Q: The target is a putative pre-16S rRNA nuclease from Betaproteobacteria, possibly just one domain of it.

Target sequence: MTQFNTYDLKEIIEKKGSVLAFDLGIKKIGVAVGNNVLKTSRNLITFYSKNKNQRIEKIKQLVNEWQPVYLVLGLPLNQDLSANDTTKFCINTAKDIEKNINLPIFFVNENYSSTSAEEFIKDLGNKKQKNNNALVDQVAANIILQSHFNEVEKQMRSLDA

Starting minibinder: QSPPFILLFLGGGGKLRARPRPDLSDEEMRMAMRIFRSVQKAVKEVLREEREKEKEKEKEKEQ

Predicted starting complex, target first:
């Protein structure tokens, strides 16, 4: 893994290009892709992995294909904002990514991103979506990425002042 | 809805960095700092667990 220098936050969040966001699970990972200029995002894919090495290898493949300028990870916390084992799993995965992929990694605090995705899919209809757990993960990743873009836009207004 | 009031990121060497939104109310800033402290604590725990795993691997090699 190559060394990286101190980041200028404004430089990173203004970079033109794609962004990948991940809803991390032990066995399933939902992925969304976004446009950092337009601040738009869409569902991409859900993938399955049996272990850490397979998980990282699949993330490397996506990064090679999409050439994102940075990554976004959901970071679930308890409702009282304390960390839990799932939080630690996500942090572990972020550190593994950082070790293998030289890109900035942003976190989005989400207490219940899968619940929000399930509610969204429920509103779309009850048919195929109810039986598609892969869609839930992708929608969760999309929600994560949109939350990030919303915060970036609010931060950028303040930075330019 | 629970908006994120803070940008959290890893920017090298596994160091957690944070930038709260500059025009937060006192309550919003308090929430942002709770999030940062919780994540920072979790990062420290992850690092500690990594060191313990490395020590255990070295013991197994010696046996």
């Amino acid at each position: 893994m190559t060394q990286f220098n101190t980041y200028d936050l404004k430089e990173i969040i203004e970079k033109k290009g794609s962004v990948l966001a991940f809803d991390l699970g032990i066995k399933k990972i939902g992925v969304a892709v976004g446009n950092n200029v337009l601040k738009t995002s869409r569902n991409l894919i859900t993938f399955y992995s049996k272990n850490k090495n397979q998980r990282i290898e699949k993330i490397k493949q996506l990064v090679n294909e999409w050439q994102p300028v940075y990554l976004v990870l959901g970071l679930p916390l308890n409702q009282d904002l304390s960390a839990n084992d799932t939080t630690k799993f996500c942090i572990n995965t972020a550190k593994d990514i950082e070790k293998n992929i030289n890109l900035p990694i942003f976190f989005v605090n989400e207490n219940y991103s899968s619940t929000s995705a399930e509610e969204f899919i429920k509103d779309l209809g009850n048919k195929k979506q109810k039986n598609n757990n892969a869609l839930v993960d992708q929608v969760a990743a999309n929600i994560i990425l949109q939350s990030h873009f919303n915060e970036v836009e609010k931060q950028m207004r303040s930075l330019d002042a | 809805q629970s908006p994120p009031f803070i940008l959290l990121f890893l920017g090298g060497g596994g160091k957690l960095r944070a930038r709260p939104r500059p025009d937060l109310s006192d309550e919003e800033m308090r929430m942002a700092m709770r999030i940062f402290r919780s994540v920072q604590k979790a990062v420290k725990e992850v690092l500690r667990e990594e060191r313990e795993k490395e020590k255990e691997k070295e013991k197994e090699k010696e046996q």

A: All structures and binding effects here come from computer prediction, not laboratory measurement.

Q: Does swapping the binder's Arg19 to Gln strengthen or weaken the complex?

A: Neither, by prediction, so the starting design remains the current lead. On the binder's second strand, Gln keeps Arg's contact with target Leu9 and its backbone hydrogen bond to target Gln155. Losing target Leu159 seems to matter little.

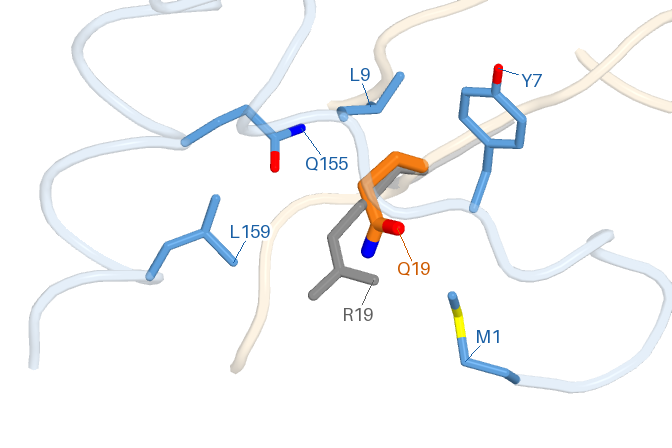
Arg19 to Gln near target Leu9, Gln155 and Leu159, with the old side chain gray, the new one orange and target residues blue. Here and below, any dashes link polar atoms that lie close in one sampled model; the description keeps to bonds found in a majority of the models.

Q: Would Phe36 to Tyr, in the binder's helix, disrupt binding?

A: No, predicted binding looks undisturbed, and the lead stays. Phe has no steady partner and Tyr only grazes target Thr2, so the added hydroxyl apparently has little to do.

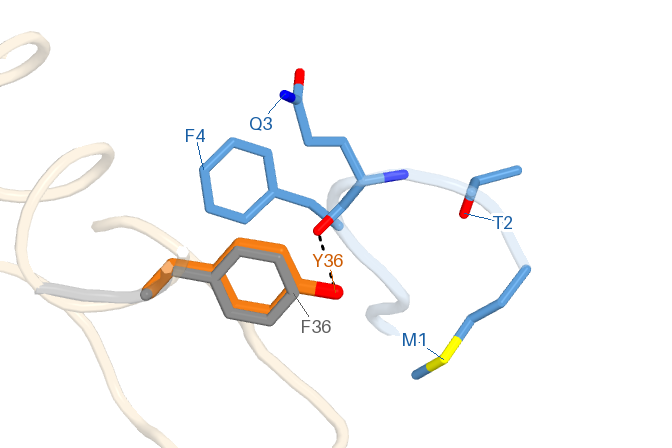
Phe36 to Tyr beside target Thr2, Gln3 and Phe4.

Q: Tell me what Glu50 to Asp, farther along that helix, does to affinity.

A: It leaves predicted affinity about unchanged. Glu only brushes target Lys95, whereas the shorter Asp rests against it and forms a salt bridge. Exposed charge pairs compete with water, which may explain the lack of benefit. Glu stays.

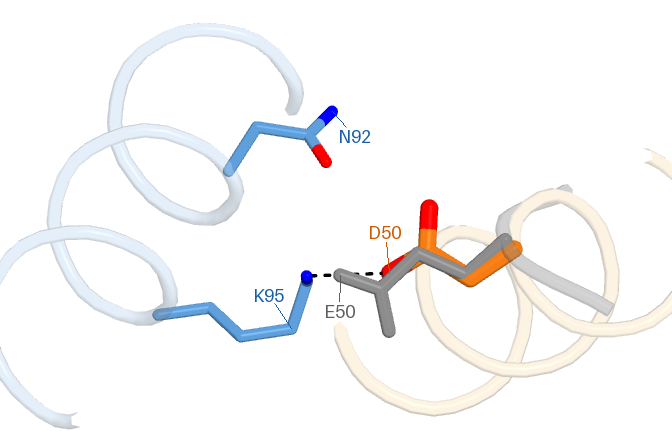
Glu50 to Asp near target Asn92 and Lys95.

Q: Is the mutant combining Leu8 to Arg, Ala32 to Val and Ala42 to Val a stronger binder?

A: Yes, it is predicted to be stronger and becomes the current lead. The pose shifts. On the first strand, Leu8 had paired its backbone with target Phe107; Arg instead lies against target Tyr7 and Phe106 and forms a salt bridge with target Glu11. Binder Leu7 now takes over the pairing.

In the helix, Val32 reaches target Phe4, where Ala had no steady contact, and Val42 settles against target Lys88 and Ile91, which Ala only skimmed. The larger nonpolar groups plausibly fill space better, but no swap can be credited alone.

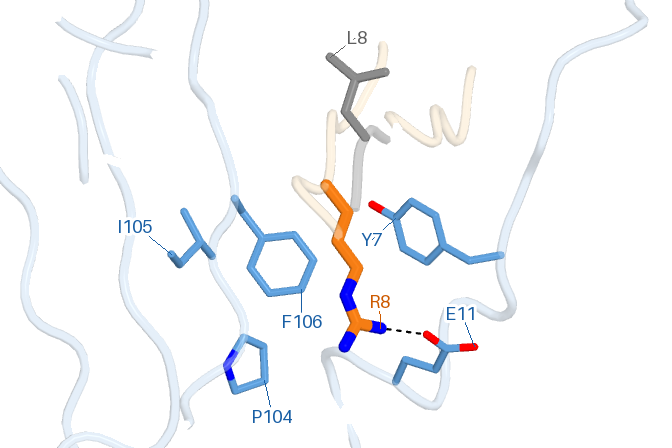
Leu8 to Arg near target Tyr7, Glu11 and Phe106, with the old binder superimposed on the new pose.

Q: On this lead, does Arg19 to Gln strengthen or weaken the complex?

A: Neither, in the model, so Arg stays. Gln trades side-chain contacts with target Tyr7, Leu9 and Gln155 for one with target Thr6. The backbone bond to Gln155 survives, which may be why the change is tolerated.

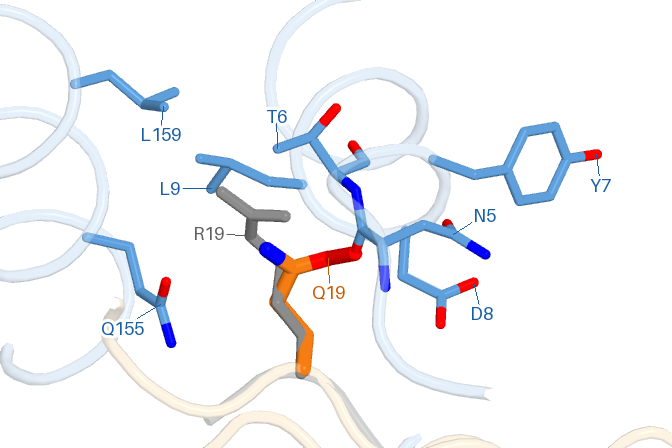
Arg19 to Gln among target Thr6, Tyr7, Leu9 and Gln155.

Q: Would Ile6 to His disrupt binding?

A: Yes, predicted binding is severely disrupted, and the mutant is dropped. On the first strand, Ile nestles among target Tyr7, Ile12, Phe106, Glu151, Val152 and Gln155. With His, no reliable pose emerges. A flat, polar ring probably suits this largely greasy pocket poorly.

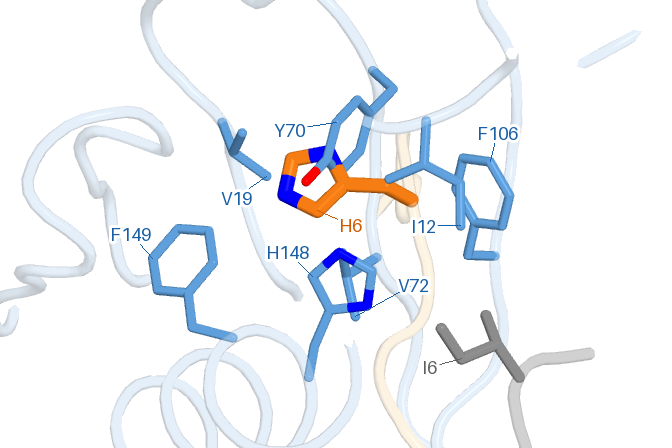
Ile6 to His, overlaid on the lead's pose, near target Ile12, Phe106 and His148.

Q: What does Ser38 to Pro do to affinity?

A: It lowers predicted affinity sharply, so Ser stays. Ser hydrogen-bonds from the binder's helix to the backbone of target Leu81, while the mutant cannot be placed with confidence. Pro cannot donate that bond and probably distorts the helix too.

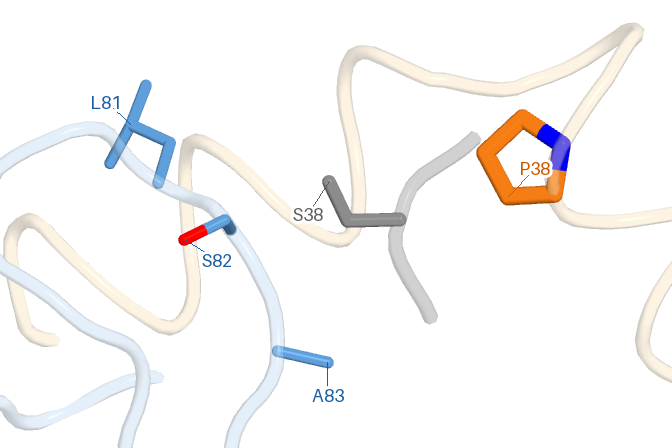
Ser38 to Pro, overlaid on the lead's pose, beside target Leu81, Ser82 and Ala83.

Q: Is the Arg19 to Ala mutant a stronger binder?

A: No, it is expected to bind about as well, and the lead stands. Ala gives up side-chain contacts with target Tyr7 and Gln155 but still touches target Leu9 and keeps the backbone bond. Arg's length and charge appear dispensable.

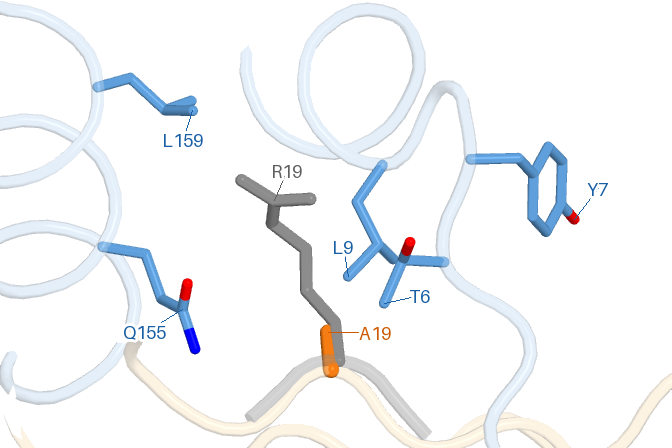
Arg19 to Ala near target Tyr7, Leu9 and Gln155.

Q: Do Ile6 to His, Phe9 to Val and Arg19 to Gln together strengthen or weaken the complex?

A: They weaken the modelled complex greatly and are discarded. In a shifted pose, His6 hydrogen-bonds to target His148 but loses Ile's contacts with target Tyr7, Ile12 and Gln155. Val9 keeps the backbone pairing with target Ile105 and touches target Phe107, but no longer reaches target Ala94, Lys95 and Glu98 as Phe does. Gln19 retains its backbone bond.

Since His6 is damaging alone and Gln19 is tolerated, His6 could explain the drop; Val9's share is unknown.

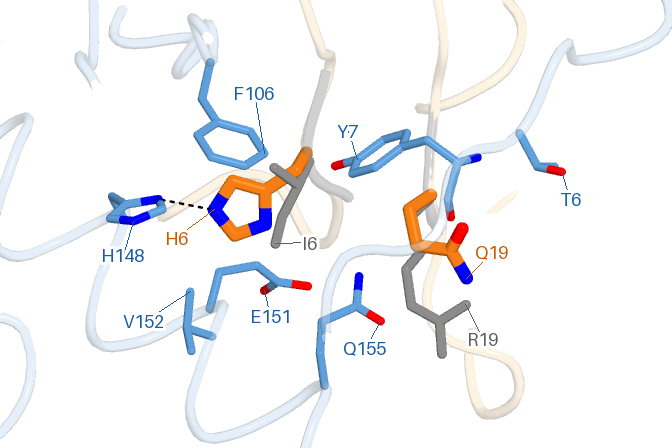
Ile6 to His and Arg19 to Gln near target Tyr7, Phe106, His148 and Gln155.

Q: Would Pro4 to Leu, in the loop before the first strand, disrupt binding?

A: Yes, heavily, according to the prediction, so Pro stays. It only grazes target Glu151 and Gln155, yet the mutant has no dependable pose. Such light contacts don't explain the loss.

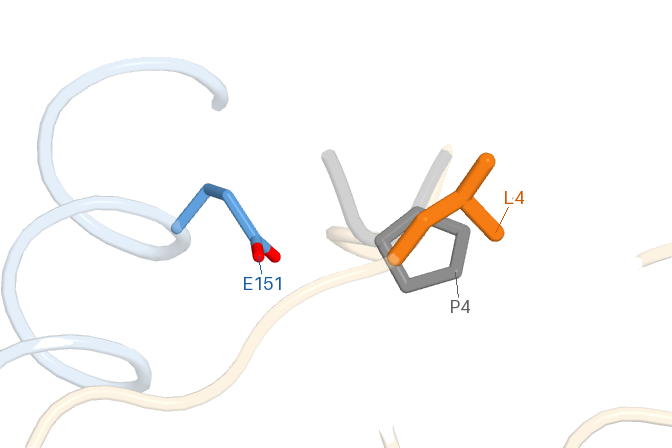
Pro4 to Leu, overlaid on the lead's pose, near target Glu151.

Q: Tell me what the neighboring Pro3 to Met does to affinity.

A: Computed affinity falls steeply, and the lead is unchanged. Pro sits against target Asn109, while the Met mutant finds no convincing placement. Pro's rigid ring may help hold this loop in position.

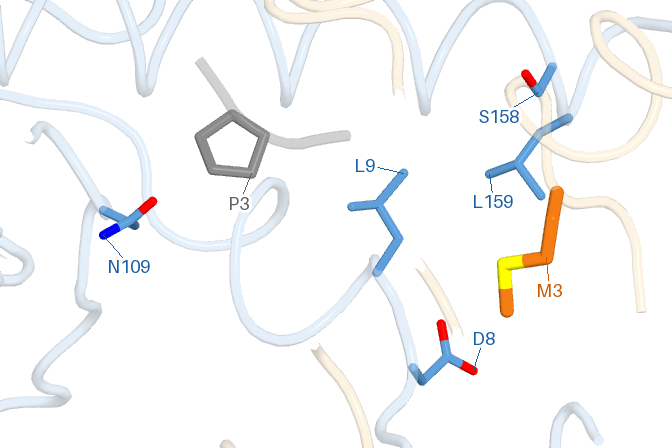
Pro3 to Met, overlaid on the lead's pose, near target Leu9 and Asn109.

Q: Is the mutant with Arg8 to Met, Arg21 to Lys and Met33 to Gln a stronger binder?

A: No, it is predicted to be far weaker, has no trustworthy pose and is set aside. Met cannot reproduce Arg8's salt bridge with target Glu11. Lys keeps the charge that loop residue Arg21 offers target Glu151, but has less reach. Gln puts a polar group where the helix's Met33 meets target Phe4. Any of these could contribute.

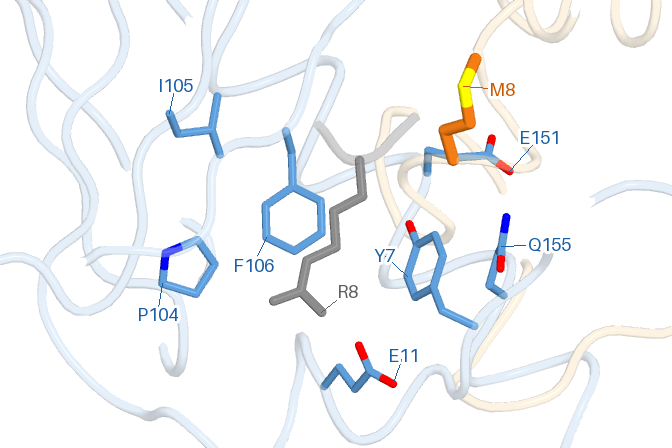
Arg8 to Met, overlaid on the lead's pose, near target Tyr7, Glu11 and Phe106.

Q: Does Arg19 to Tyr strengthen or weaken the complex?

A: It strengthens the predicted complex, and this mutant becomes the current lead. Tyr keeps the target Leu9 contact and the backbone bond to target Gln155. It leaves target Tyr7 to lie against target Asn5 and Asp8, hydrogen-bonding to the latter. Binder Arg17 also gains a salt bridge with Asp8. A broad ring tipped with a hydroxyl seems to use this patch better than Arg, Gln or Ala.

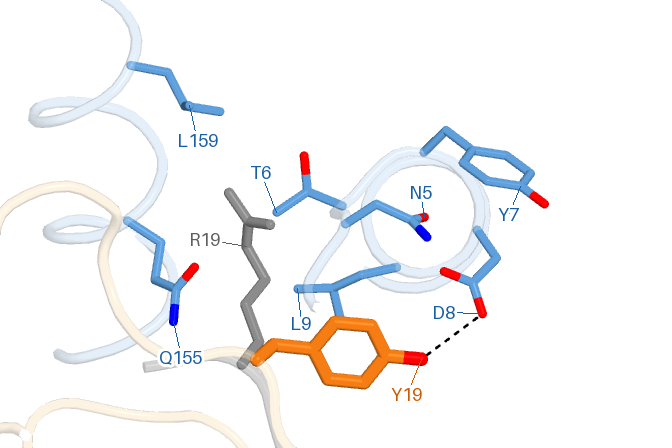
Arg19 to Tyr near target Asn5, Asp8, Leu9 and Gln155.

Q: Would Pro4 to Leu, Arg34 to Lys and Glu54 to Arg together disrupt binding?

A: No, modelled binding looks undisturbed, and none is carried forward. Leu4 brushes target Glu151 as Pro does. In the helix, Lys34 keeps Arg's contact with target Leu81 and adds a hydrogen bond to the backbone of target Asp80, while position 54 has no steady partner either way. Leu4's earlier harm evidently depends on context, though what offsets it here is unclear.

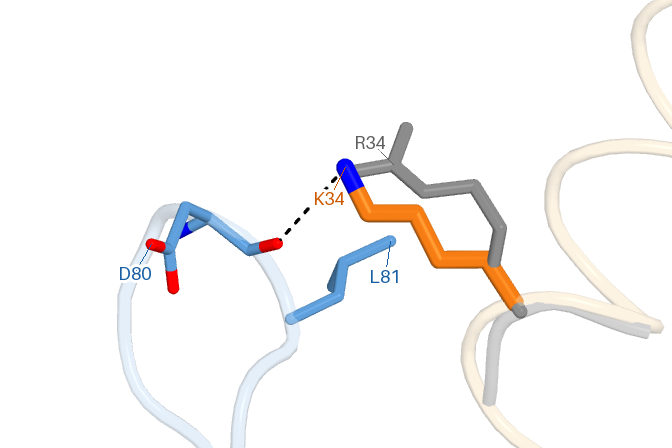
Arg34 to Lys beside target Asp80 and Leu81.

Q: What does Leu7 to Val do to affinity?

A: It lowers predicted affinity greatly, so Leu stays. Both residues touch target Phe107 and pair with its backbone, though binder Arg34 loses contact with target Leu81. The shorter Val may fill the space less well, but the contacts don't account for so large a drop.

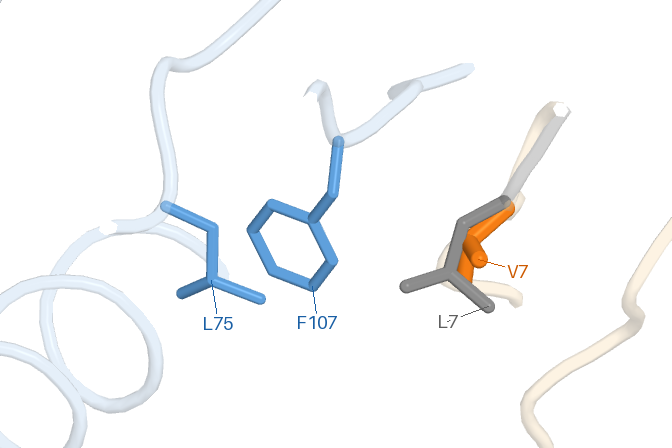
Leu7 to Val near target Leu75 and Phe107.

Q: Is the Ala18 to Asn mutant a stronger binder?

A: No, it is expected to be much weaker, and Ala stays. On the second strand, Ala only skims target Phe4, and with Asn no credible pose appears. A larger polar group might crowd the site or unsettle the strand, but the contacts leave the cause open.

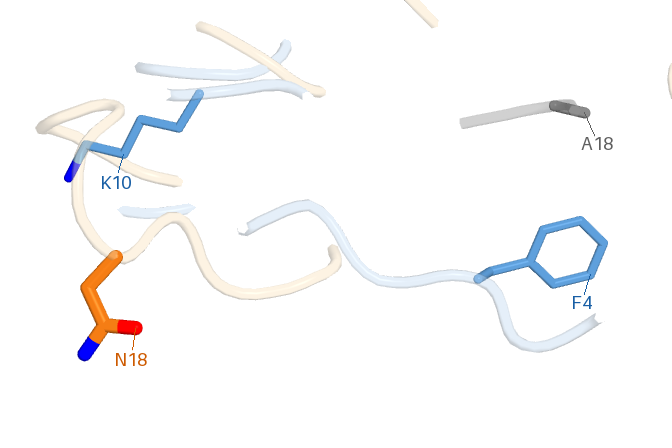
Ala18 to Asn, overlaid on the lead's pose, near target Phe4 and Lys10.

Q: Which design is best overall?

A: The current lead, carrying Leu8 to Arg, Arg19 to Tyr, Ala32 to Val and Ala42 to Val. It is predicted to bind better than the start, with a confidently modelled interface.

Final sequence: QSPPFILRFLGGGGKLRAYPRPDLSDEEMRMVMRIFRSVQKVVKEVLREEREKEKEKEKEKEQ

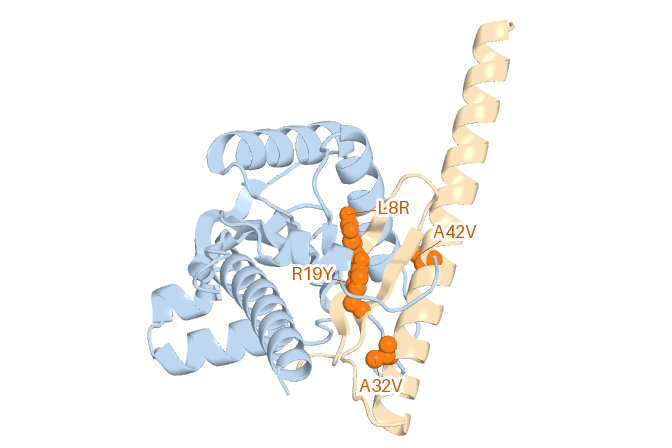
The whole final complex, with the target pale blue, the binder pale orange and the side chains that differ from the start as orange spheres.

Q: What does this target want from a binder?

A: The predictions favor a strand that pairs with target Ile105 and Phe107 and carries sizable nonpolar side chains: binder Ile6 against target Phe106 and Val152, Leu7 against Phe107, and Phe9 reaching toward target Ala94. Position 19 tolerates variety but does best with Tyr, bonded to target Asp8. Binder Arg8, Arg17 and Arg21 complement target Asp8 and Glu151.

Along the binder's helix, the models favor nonpolar Ile35, Val39, Val42, Val43 and Val46 over the target surface around Leu75, Leu81 and Ile91. Ser38 bonds to the backbone of Leu81, and binder Glu45, Glu49 and Glu50 face the target's lysines.

The swaps to avoid are His at 6, Val at 7, Asn at 18, Pro at 38 and Met at 3, while replacing Pro4 is risky. An added salt bridge or hydrogen bond does not by itself ensure better predicted binding.